Student: The target is an HMA domain-containing protein from a Nitrospirota bacterium: MAEIIIQIEGMECGHCAKEVSEALSGINGARKIRISLEKAFARIVFDESVTGADQMIGALDAIGFKAVLSDS

The starting nanobody is: QVQLQESGGGLVQAGDSLRLSCTTSGSTFGLLDMGWFRQAPGEEREFGASINIGGNTDYADSVKGRFTISRDNAKNTVYLQMNSLKAEDTAVYYCAAFSVLSDDEGFGYDYWGQGTQVTVSS

Where do they meet?

Tutor: With each chain numbered sequentially, the binder's CDR2 sits by the target helix carrying Ser21 and Ser25, while CDR3 follows the strand from Lys32 to Ser36. All structures and binding effects here are computed, not measured.

Student: Round one is I53L in CDR2, where isoleucine rests against the target's Ser21, Glu22 and Ser25. What happens?

Tutor: The modelled interface is about as good, so the parent sequence, our best so far, stays. Leucine keeps both serines but loses Glu22; a similar hydrocarbon apparently suffices.

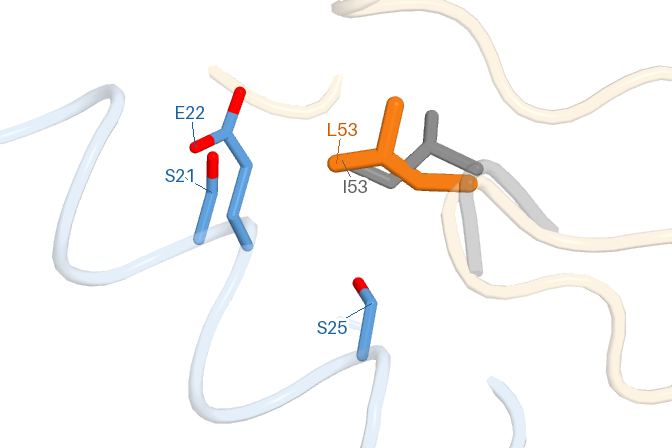
I53L beside target Ser21, Glu22 and Ser25, with the old side chain gray, the new one orange and target residues blue. In every panel, a dashed line is a polar contact in that particular model; the discussion ignores those that don't recur across predictions.

Student: What about F98D in CDR3? Phenylalanine lies against target Lys32.

Tutor: It is a far poorer predicted binder, with no reliable placement. Lysine's hydrocarbon stem probably suits a ring better than a short acid, despite the opposite charges.

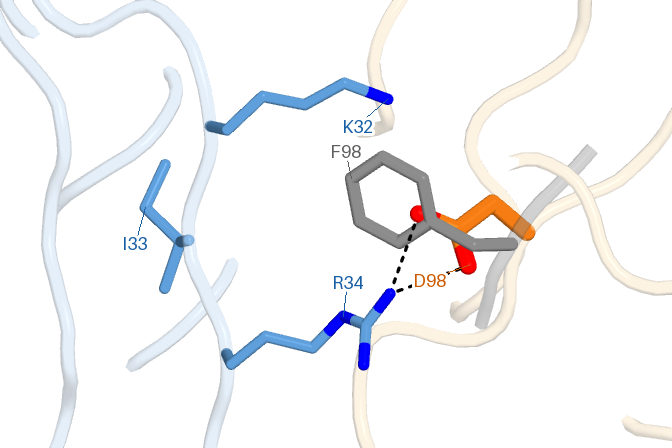
F98D with target Lys32, Ile33 and Arg34.

Student: And I53N+F98W, changing those same contacts with the target's helix and Lys32?

Tutor: The modelled interface deteriorates, and the pose is uncertain. Asparagine's polarity or tryptophan's bulk could be responsible.

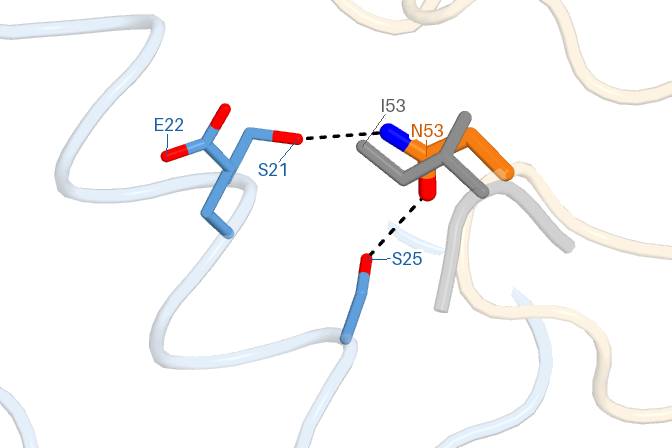
I53N with target Ser21, Glu22 and Ser25.

Student: D104W replaces a CDR3 aspartate that forms a salt bridge with target Arg34. How does it fare?

Tutor: It is a poorer predicted binder. Tryptophan reaches target Ser36 and Phe41, but binder Ser102 loses its backbone bond to target Ile35, and Asp103 its bond to Ser36. The ring may displace the loop.

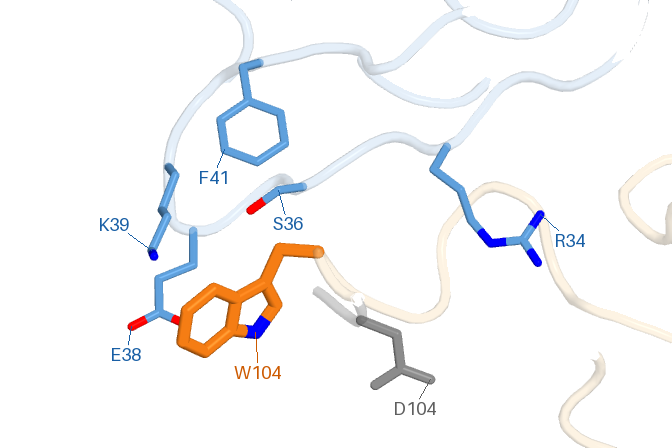
D104W with target Arg34, Ser36, Glu38, Lys39 and Phe41.

Student: Next is G108E in CDR3, where glycine's backbone hydrogen-bonds to target Arg34.

Tutor: The modelled interface improves, making this the parent sequence. The backbone bond persists, while binder Asp104 loses its salt bridge. No new contact explains the gain, though an acid may suit this basic surface.

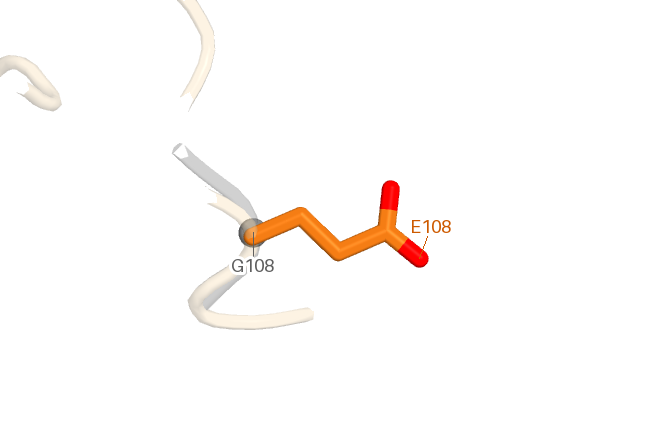
G108E, with no target residue near enough to draw.

Student: What of F98L+D110N in CDR3? Phe98 now touches target Lys32 and Arg34, and Asp110 forms a salt bridge with Arg34.

Tutor: The modelled interface deteriorates sharply. Leucine keeps only Arg34, asparagine makes no lasting contact, and CDR2 loses hydrogen bonds. Losing either the ring or the charge might be the cause.

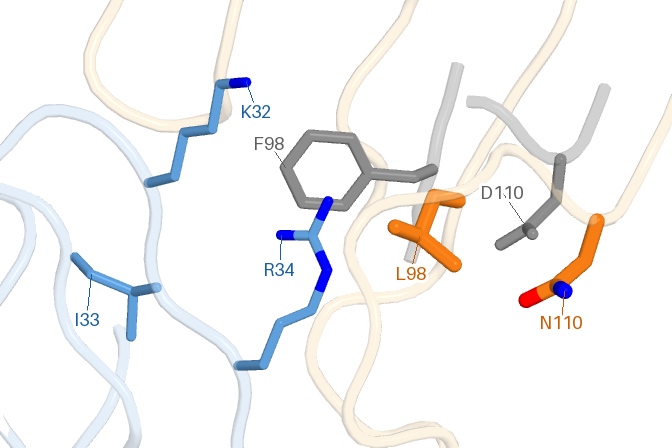
F98L+D110N with target Lys32, Ile33 and Arg34.

Student: And L101I in CDR3, where leucine meets target Ala17 and Ile35?

Tutor: This better predicted binder becomes the parent sequence. Isoleucine touches just Ala17, so added contact is not the explanation. Its branching near the backbone may favor an extended loop.

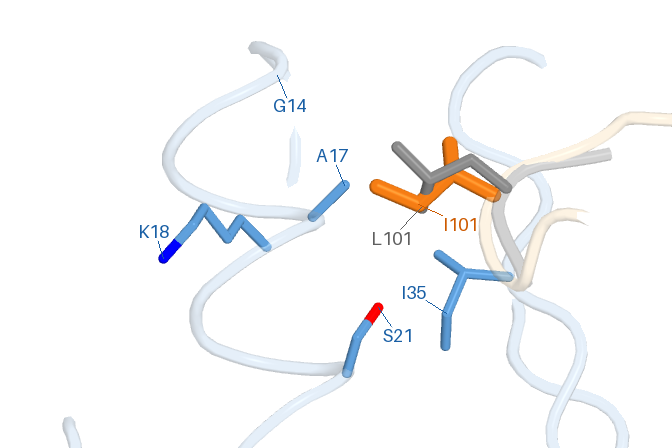
L101I with target Gly14, Ala17, Lys18, Ser21 and Ile35.

Student: N52G removes a CDR2 side chain that hydrogen-bonds to the backbone of target Ala30 and Arg31. What follows?

Tutor: The modelled interface deteriorates. Glycine makes no stable contact, and binder Asn56 loses bonds to target Ser25 and Ile27, suggesting that Asn52 steadies its neighbors.

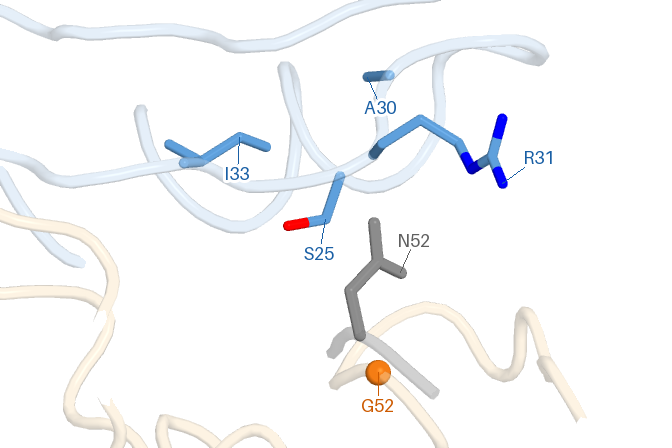
N52G with target Ser25, Ala30, Arg31 and Ile33.

Student: How about S50K, at a CDR2 serine with no consistent target contact?

Tutor: Predicted binding is essentially unchanged, and the parent sequence stays. Lysine only grazes target Arg31, while binder Asn52 switches to the backbone of target Ser25. The trade seems even.

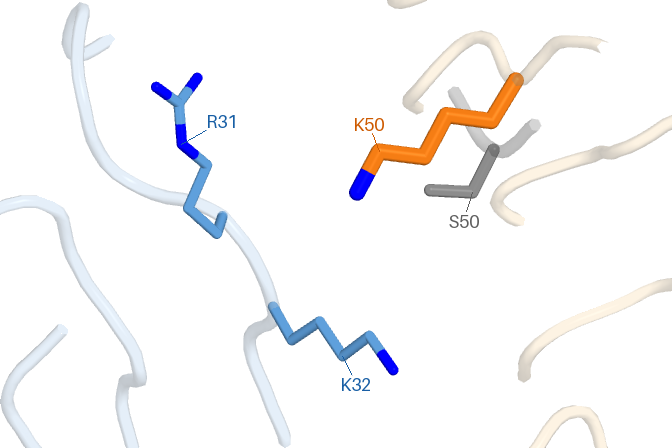
S50K with target Arg31 and Lys32.

Student: Then G54Y in CDR2, where glycine just brushes target Ser25?

Tutor: The modelled interface improves, and this becomes the parent sequence. Tyrosine lies against target Ser25 and Gly26, whose small size probably leaves room for a flat ring. Here too, binder Asn52 switches to Ser25.

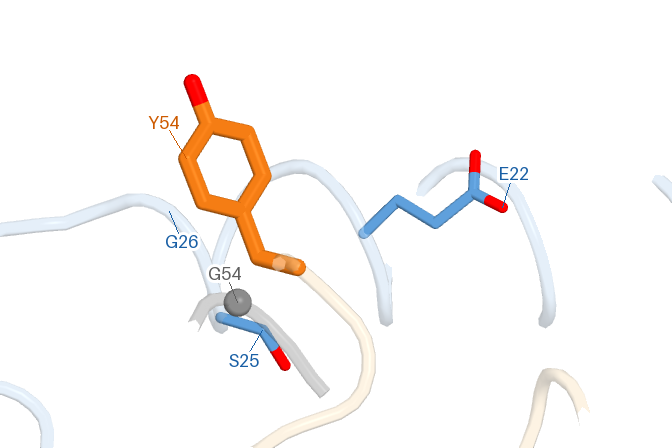
G54Y with target Glu22, Ser25 and Gly26.

Student: S102Y changes a CDR3 serine that touches target Arg34 and pairs backbones with Ile35. What is predicted?

Tutor: A far poorer predicted binder, without a dependable pose. So close to the target strand, there may be no space for tyrosine.

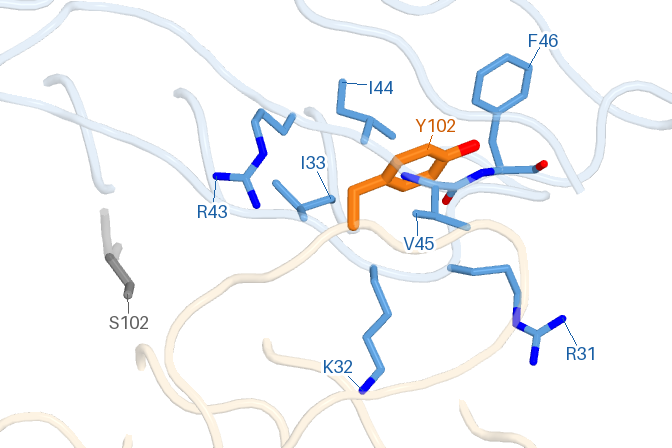
S102Y laid onto the parent's pose, with target Arg31, Lys32, Ile33, Arg43, Ile44, Val45 and Phe46.

Student: And F107L? That CDR3 ring covers target Glu3, Lys32, Ile33, Arg34, Arg43 and Val45.

Tutor: The modelled interface holds roughly level, so the parent sequence stays. Leucine keeps only Lys32 and Arg43, but bonds to Lys32's backbone, and binder Glu105 gains a salt bridge with target Lys39. These may compensate.

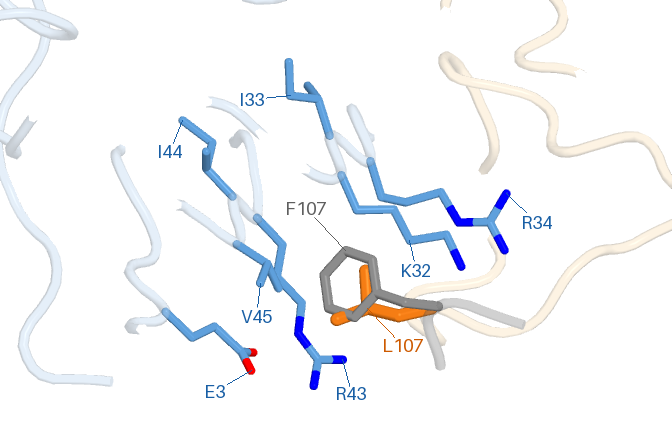
F107L with target Glu3, Lys32, Ile33, Arg34, Arg43, Ile44 and Val45.

Student: What about I101S? In the current parent sequence, isoleucine touches both target Ala17 and Ile35.

Tutor: The modelled interface deteriorates greatly, leaving no trustworthy pose. Since leucine and isoleucine both serve here, this nonpolar patch probably needs more hydrocarbon than serine offers.

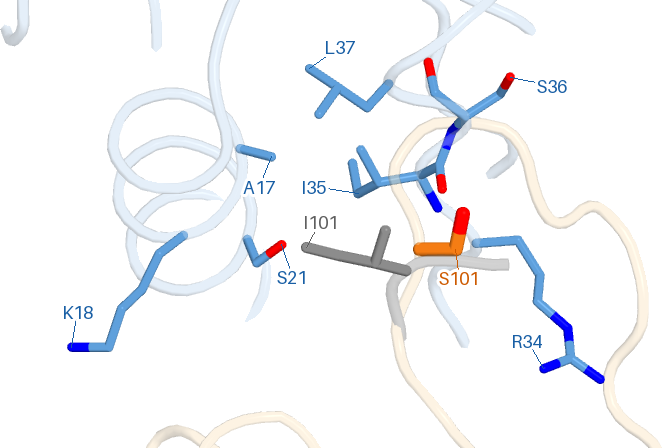
I101S laid onto the parent's pose, with target Ala17, Lys18, Ser21, Arg34, Ile35, Ser36 and Leu37.

Student: I53H revisits the isoleucine against target Ser21, Glu22 and Ser25. And the result?

Tutor: It is a much poorer predicted binder. Histidine hydrogen-bonds to Ser21 but gives up the packing, and binder Asn52 loses its bond to Ser25. Aliphatic contact appears more valuable here than a polar bond.

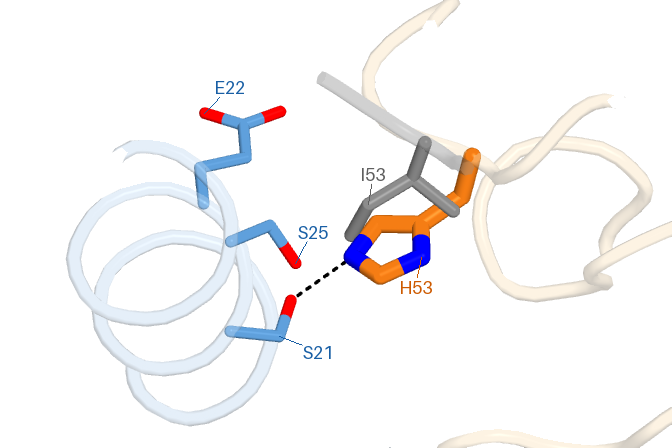
I53H with target Ser21, Glu22 and Ser25.

Student: And N52S+I101P, where asparagine bonds to target Ser25's backbone and isoleucine meets Ala17 and Ile35?

Tutor: The modelled interface deteriorates severely, and the binder cannot be placed with confidence. Serine may be too short, or proline may distort CDR3; the pair cannot separate these possibilities.

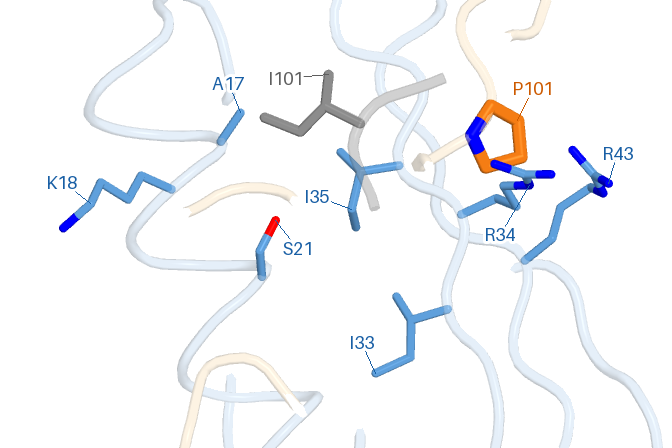
I101P laid onto the parent's pose, with target Ala17, Lys18, Ser21, Ile33, Arg34, Ile35 and Arg43.

Student: What does E105F do? This CDR3 glutamate bonds through its backbone to target Arg43.

Tutor: Predicted binding hardly moves, and the parent sequence stays. Phenylalanine keeps that bond, which presumably depends little on the side chain.

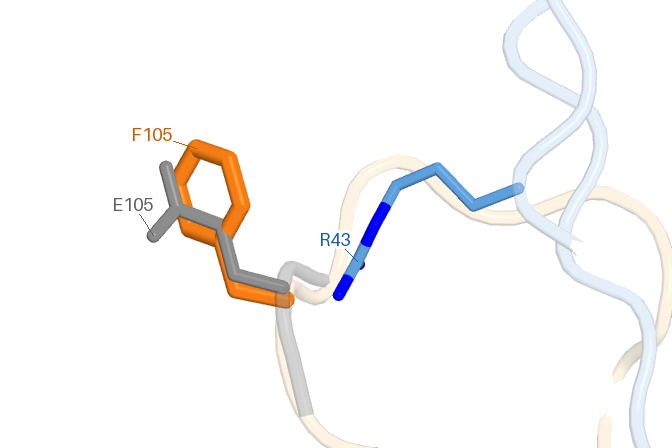
E105F with target Arg43.

Student: How about N56Y+G106S? Asn56 in CDR2 bonds to target Ser25's backbone, and Gly106 in CDR3 uses its backbone to bond to target Arg34.

Tutor: This is a better predicted binder and becomes the parent sequence. Tyrosine rests on target Gly26 and hydrogen-bonds to its backbone, while serine preserves the Arg34 bond. Fuller coverage of the helix end may help, but neither substitution can be credited alone.

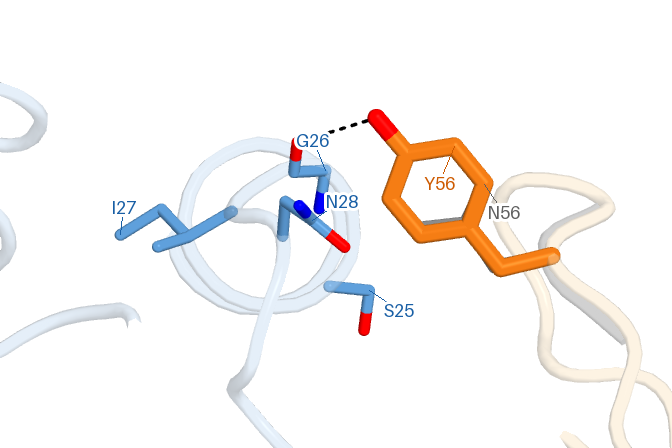
N56Y with target Ser25, Gly26, Ile27 and Asn28.

Student: Which design is best overall?

Tutor: The one carrying G54Y+N56Y+L101I+G106S+G108E, a far better predicted binder than the start, with a confidently modelled interface: QVQLQESGGGLVQAGDSLRLSCTTSGSTFGLLDMGWFRQAPGEEREFGASINIYGYTDYADSVKGRFTISRDNAKNTVYLQMNSLKAEDTAVYYCAAFSVISDDESFEYDYWGQGTQVTVSS

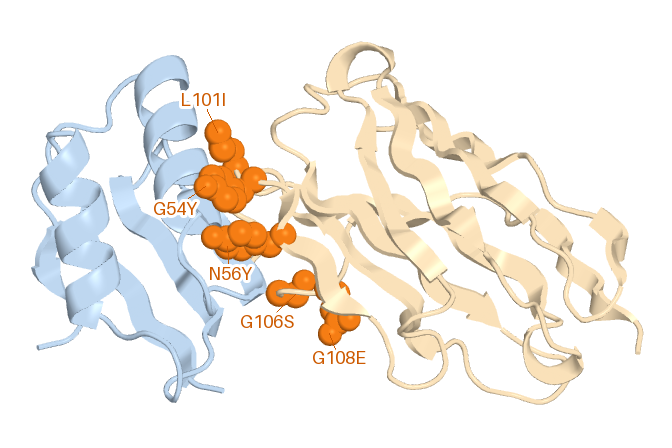
The final complex, with the target pale blue, the binder pale orange and side chains that differ from the start as orange spheres.

Student: So what does this target want from a binder?

Tutor: The predictions favor a CDR3 whose backbone pairs with target Ile35 through binder Val100 and Ser102, and also bonds to target Arg34 and Arg43. Around it, they favor phenylalanine at binder position 98 against target Lys32, isoleucine at 101 against Ala17, a small residue at 102 and glutamate at 108. Asp110 retains a salt bridge to target Arg34, though its individual value is unresolved. Binder positions 50, 105 and 107 tolerate the substitutions tried.

In CDR2, the predictions favor asparagine at 52 to bond to the target backbone, an aliphatic residue at 53 against the helix, and tyrosine at 54 over target Ser25 and Gly26. Tyr56 with Ser106 is favored as a pair. They disfavor glycine at binder position 52, histidine at 53, aspartate at 98, serine at 101, and large rings at 102 or 104.